The target is a MarR family winged helix-turn-helix transcriptional regulator from Maricaulis.

Target sequence: MSDIPHFDGRAAFLLRTQRFMDRLTEQLDRALAARGLSITVQQAGCVQALFHAGPASLARLAAELGISHQLVSHRINGLVRLGHVETSPDPQDARKRVVSLTVSGRDQAECLQPFLDGLDAAYADLFSEIGVDLNTAVEAATQGLSTRPVLDRMSGVLAAPV

Starting nanobody, numbered sequentially: QVQLVETGGGLVQPGGSLKLSCAASGSTSGIDSMGWYRQAPGKQRELVATMYTDGSIISEDSVKGRFTISRDNAKNTVYLQMNSLKPEDTAVYYCNAVNGAPLRRYYWGQGTQVTVSS

All structures and effects on binding here are computed predictions, not measurements.

Problem: Is the nanobody a tighter or a looser binder with phenylalanine in place of Tyr52, serine in place of Thr53 and alanine in place of Gly100?

Solution: Neither; predicted affinity is about the same, so the starting design remains the incumbent, the best so far. In CDR2, either ring at 52 rests against the target's Glu64, suggesting that the hydroxyl is dispensable. Position 53 and CDR3 position 100 make no steady contact before or after.

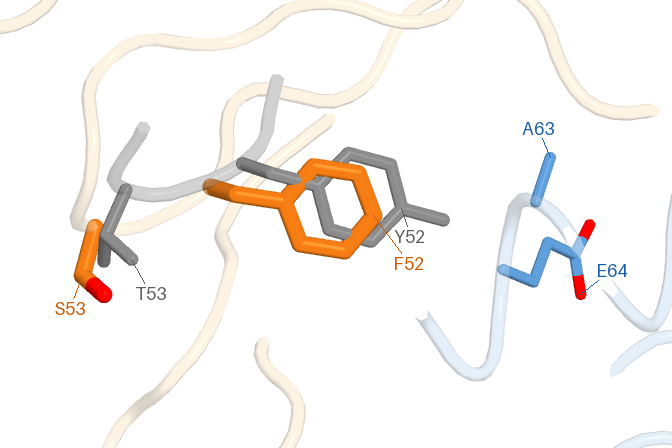
Phenylalanine in place of Tyr52 and serine in place of Thr53, with old side chains gray, new ones orange, and target Ala63 and Glu64 blue. Throughout, dashed lines are the polar contacts of just the one model drawn; the text goes by what most predictions agree on, which may be fewer bonds.

Problem: Would histidine in place of Tyr106, in CDR3, be a gain or a loss for binding?

Solution: A predicted loss. Tyrosine lies against the target's Gln48 and His52, whereas the variant cannot be placed reliably. The smaller, more polar ring may cover this helical patch less well.

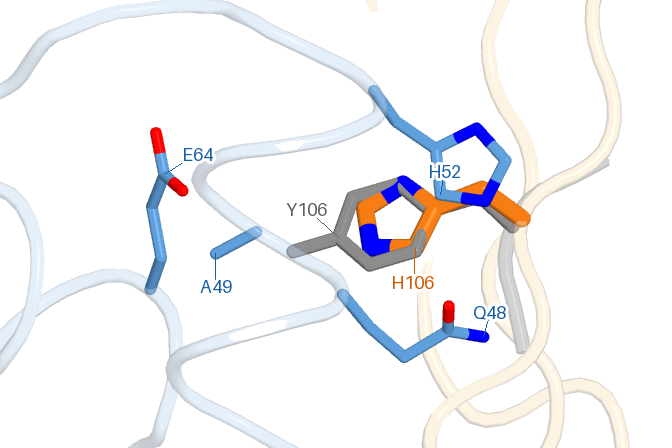
Histidine in place of Tyr106, with target Gln48, Ala49 and His52.

Problem: Is binding gained or reduced with phenylalanine in place of Ala101, in CDR3?

Solution: Neither; modelled binding is about unchanged, and the incumbent stays. Alanine has no steady partner, while phenylalanine reaches the target's Tyr123. Binder Pro102 trades target Val41 and a backbone hydrogen bond with Gly45 for Leu119 and Tyr123, and framework Gln44 meets target Pro55. These gains and losses may cancel.

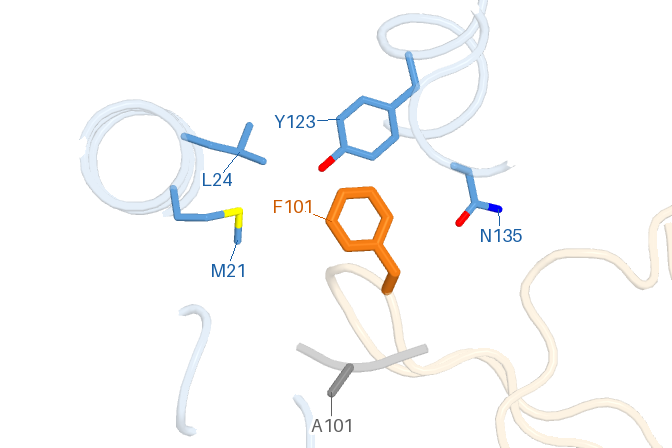
Phenylalanine in place of Ala101, with the old binder laid onto the new pose beside target Tyr123 and Asn135.

Problem: Does binding become tighter or looser with asparagine in place of Thr53 and leucine in place of Pro102?

Solution: Tighter, by prediction, and this variant becomes the incumbent. In CDR3, Leu102 keeps proline's contact with target Val41 and its backbone hydrogen bond with Gly45, and also reaches Gln42. Position 53 still has no steady partner, so the added packing is the likelier cause, though neither substitution is tested alone.

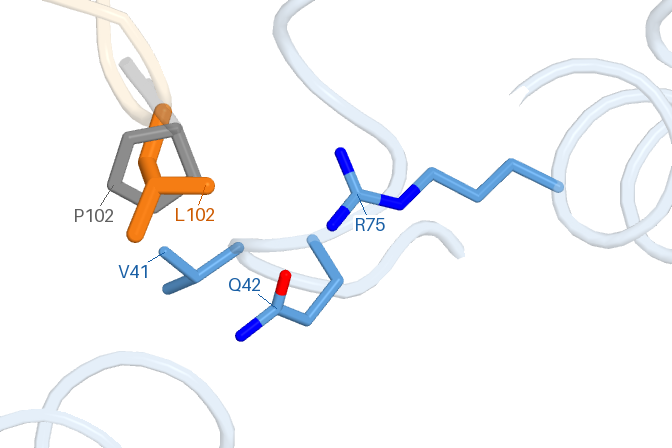
Leucine in place of Pro102, with target Val41, Gln42 and Arg75.

Problem: Would proline in place of Leu102 and arginine in place of Tyr106 be a gain or a loss?

Solution: A large predicted loss, leaving no dependable pose. The variant gives up both the leucine against target Val41 and Gln42 and the ring against Gln48 and His52. Either change could contribute.

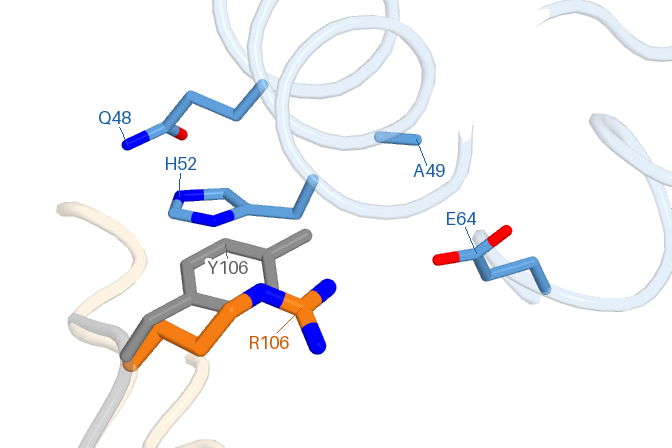
Arginine in place of Tyr106, laid onto the earlier design's pose beside target Gln48 and His52.

Problem: Is binding gained or reduced with phenylalanine in place of Leu103, histidine in place of Arg104 and methionine in place of Arg105?

Solution: Greatly reduced in the prediction, with no trustworthy placement. In the incumbent's CDR3, Leu103 touches target Val41 and Leu116, Arg104 forms a salt bridge with target Glu64, and Arg105 pairs with target Asp117 and Asp120. Lost charge pairing or crowding at 103 could be responsible.

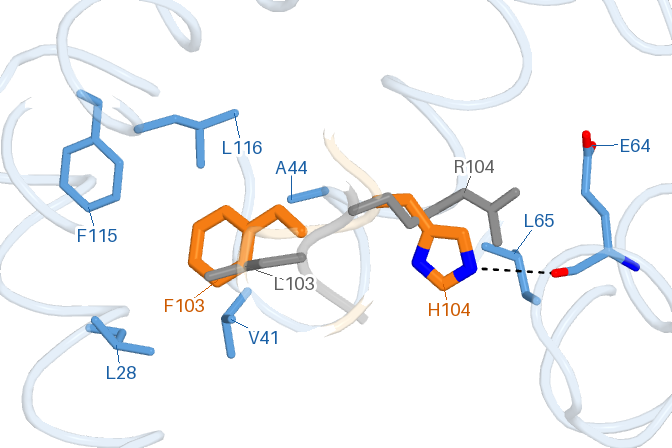
Phenylalanine in place of Leu103 and histidine in place of Arg104, with target Val41, Glu64, Leu65 and Leu116.

Problem: Does phenylalanine in place of Arg104 make a tighter or a looser binder?

Solution: A tighter one, as modelled, and the substitution is carried forward. The salt bridge to target Glu64 goes, but the ring lies against Gly45, Gln48 and Leu65, and the backbone hydrogen bond to Gln48 survives. Glycine leaves an exposed stretch of helix that plausibly suits a flat ring.

Elsewhere, binder Ser29 gains a hydrogen bond to target Asp133, and binder Asn53 meets target Glu139. The binder's Leu102 shifts from target Val41 to Leu119, while its Arg105 loses the bridge to target Asp120.

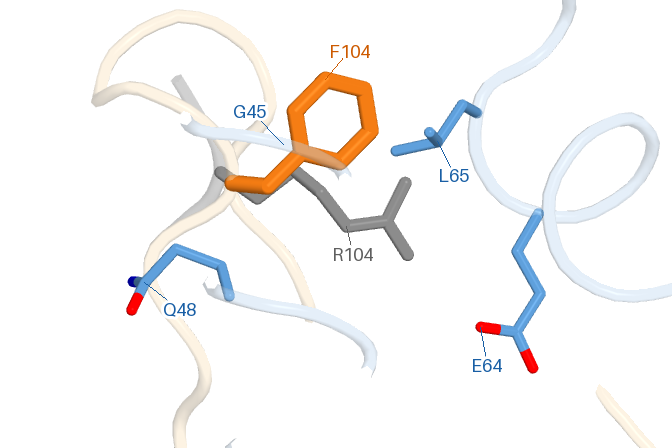
Phenylalanine in place of Arg104, with target Gly45, Gln48, Glu64 and Leu65.

Problem: Would proline in place of Asn53, valine in place of Ala101 and arginine in place of Tyr106 be a gain or a loss?

Solution: A large computed loss, and the pose becomes uncertain. In the incumbent, Asn53 touches target Glu139, Ala101 only grazes the target, and Tyr106 covers target Gln48, Ala49 and His52. Losing that ring is again a suspect, though proline could also distort CDR2.

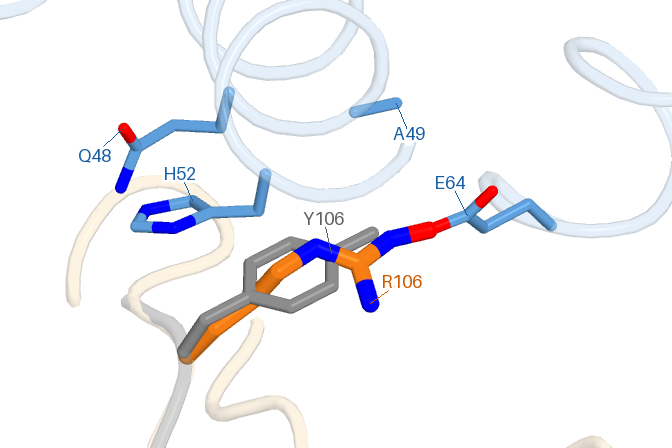
Arginine in place of Tyr106, with target Gln48, Ala49 and His52.

Problem: Is binding gained or reduced with glutamine in place of Leu102 and isoleucine in place of Leu103?

Solution: Predicted binding falls sharply, with no reliable pose. Leu102 had rested on target Leu119, Asp120 and Tyr123, and Leu103 on target Ala44, Leu116 and Leu119. This largely nonpolar surface may disfavor a polar amide, a differently branched side chain, or both.

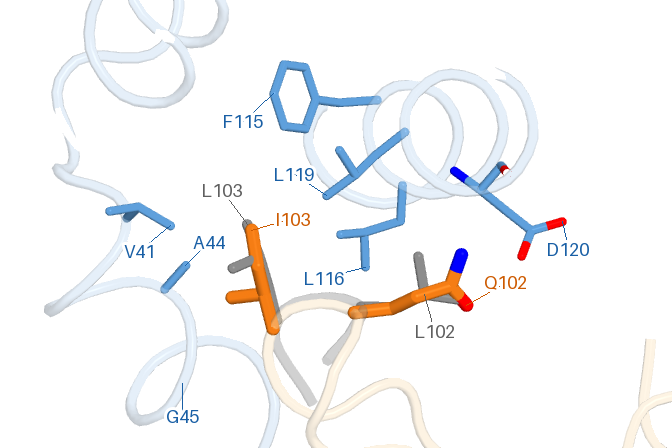
Glutamine in place of Leu102 and isoleucine in place of Leu103, with target Ala44, Leu116, Leu119 and Asp120.

Problem: Is the variant with alanine in place of Ile58 and leucine in place of Tyr106 a tighter or a looser binder?

Solution: Looser, by prediction. In CDR2, Ala58 keeps the contact with target Ala63. Leu106 holds target Gln48 and His52 but misses Ala49. The binder's Tyr37 and Tyr52 pick up target Glu64 and Gly66 respectively, apparently too little to offset the smaller side chains.

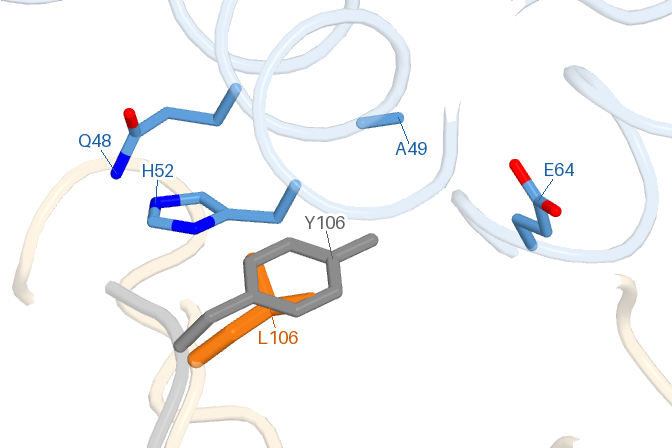
Leucine in place of Tyr106, with target Gln48, Ala49 and His52.

Problem: Would arginine in place of Leu103 be a gain or a loss?

Solution: A large predicted loss, with no convincing placement. Leucine nestles among the target's Ala44, Leu116 and Leu119. Burying a charge among these nonpolar side chains is probably costly.

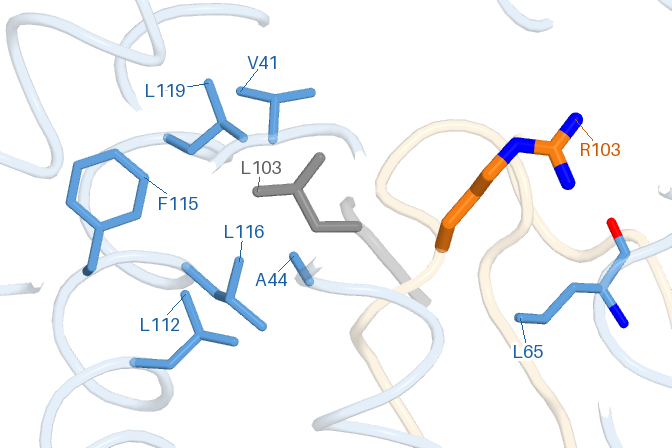
Arginine in place of Leu103, laid onto the earlier design's pose beside target Ala44, Leu116 and Leu119.

Problem: Is binding gained or reduced with phenylalanine in place of Tyr52, alanine in place of Gly100 and serine in place of Ala101?

Solution: Gained, as modelled, and all three substitutions pass into the incumbent. Where Ala101 only brushed the target, serine hydrogen-bonds to target Asn135 and makes a backbone hydrogen bond to Tyr123. Phe52 settles against target Glu64, which tyrosine had come to touch only lightly, and position 100 still lacks a steady contact. The substitutions at 52 and 100 appeared earlier in a neutral variant, which points to serine without isolating it.

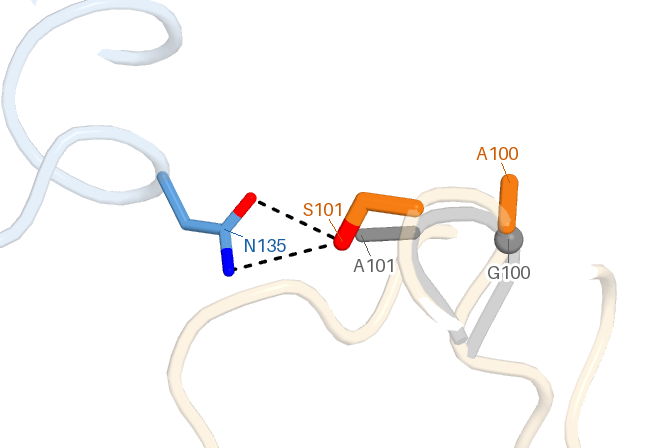
Serine in place of Ala101 and alanine in place of Gly100, with target Asn135.

Problem: Is binding tighter or looser with proline in place of Ile58 and isoleucine in place of Leu102?

Solution: Looser, in the prediction. Pro58 keeps target Ala63 but loses Glu64, while Ile102 retains leucine's partners. Binder Asn53 leaves target Glu139, yet binder Phe52 gains target Leu65 and Gly66, and binder Leu103 gains target Phe115. These mixed changes do not clearly explain the result.

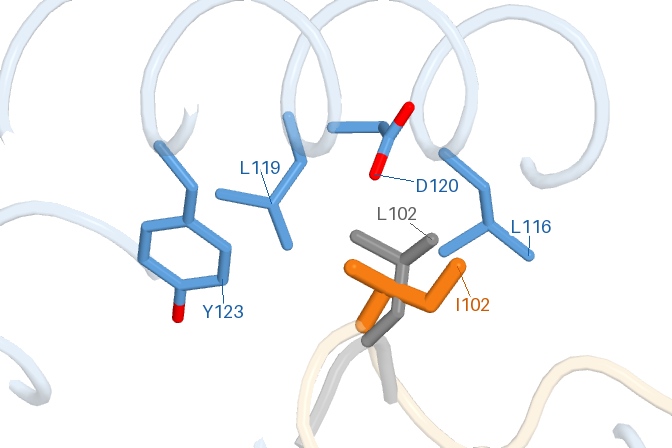
Isoleucine in place of Leu102, with target Leu119, Asp120 and Tyr123.

Problem: Would glycine in place of Leu103 and histidine in place of Phe104 be a gain or a loss?

Solution: A large computed loss, without a credible pose. Glycine removes the side chain lodged against target Ala44, Leu116 and Leu119, and histidine offers a more polar ring to Gly45, Gln48 and Leu65. Both plausibly weaken nonpolar packing.

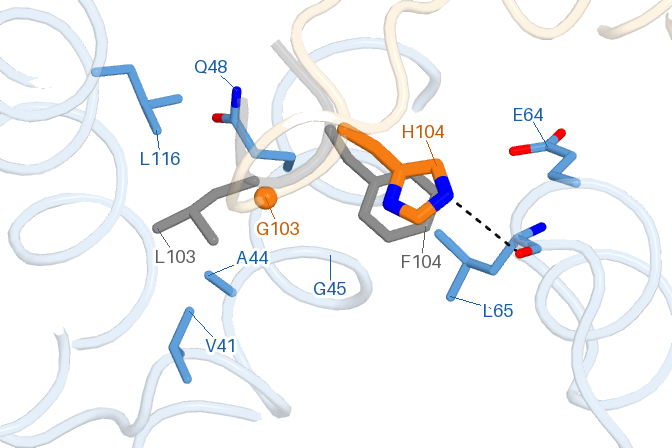
Glycine in place of Leu103 and histidine in place of Phe104, with target Ala44, Gly45, Leu65 and Leu116.

Problem: Is binding gained or reduced with glycine in place of Ser29 and lysine in place of both Leu102 and Tyr106?

Solution: Greatly reduced, by prediction, and the placement is unreliable. In CDR1, Ser29 had hydrogen-bonded to target Asp133. The lysines put flexible, charged chains where leucine met target Leu119 and Tyr123 and tyrosine covered Gln48, Ala49 and His52. Each substitution's share is unknown.

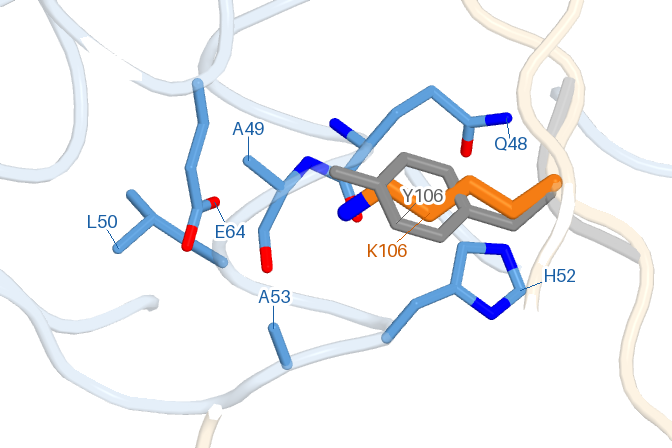
Lysine in place of Tyr106, laid onto the earlier design's pose beside target Gln48, Ala49 and His52.

The best design overall carries Phe52, Asn53, Ala100, Ser101, Leu102 and Phe104. It has a confidently modelled interface and is predicted to bind far better than the start.

Final sequence: QVQLVETGGGLVQPGGSLKLSCAASGSTSGIDSMGWYRQAPGKQRELVATMFNDGSIISEDSVKGRFTISRDNAKNTVYLQMNSLKPEDTAVYYCNAVNASLLFRYYWGQGTQVTVSS

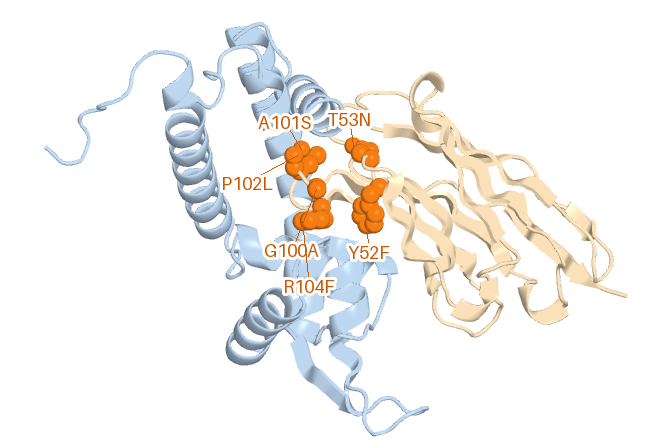
The final complex, with the target pale blue, the binder pale orange and side chains that differ from the start as orange spheres.

The predictions favor a binder whose CDR3 lays nonpolar and aromatic side chains across the target's helices. That means leucines at 102 and 103 against target Ala44, Leu116, Leu119 and Tyr123, phenylalanine at 104 over target Gly45, Gln48 and Leu65, and tyrosine at 106 over target Gln48, Ala49 and His52.

Polar links accompany this packing, from binder Ser101 to target Asn135, binder Arg105 to target Asp117, and binder Ser29 to target Asp133. CDR2's Phe52 and Ile58 lean on target Glu64, while framework Tyr37 and Trp108 meet target Ala53 and His52 respectively.

The clearest things to avoid are arginine at 103 and histidine at 106, each unfavorable alone. Every other variant that replaces Leu103 or Tyr106 also fares worse, as do those with a polar residue at 102 or a replacement for Ile58, though that evidence comes only from combined substitutions.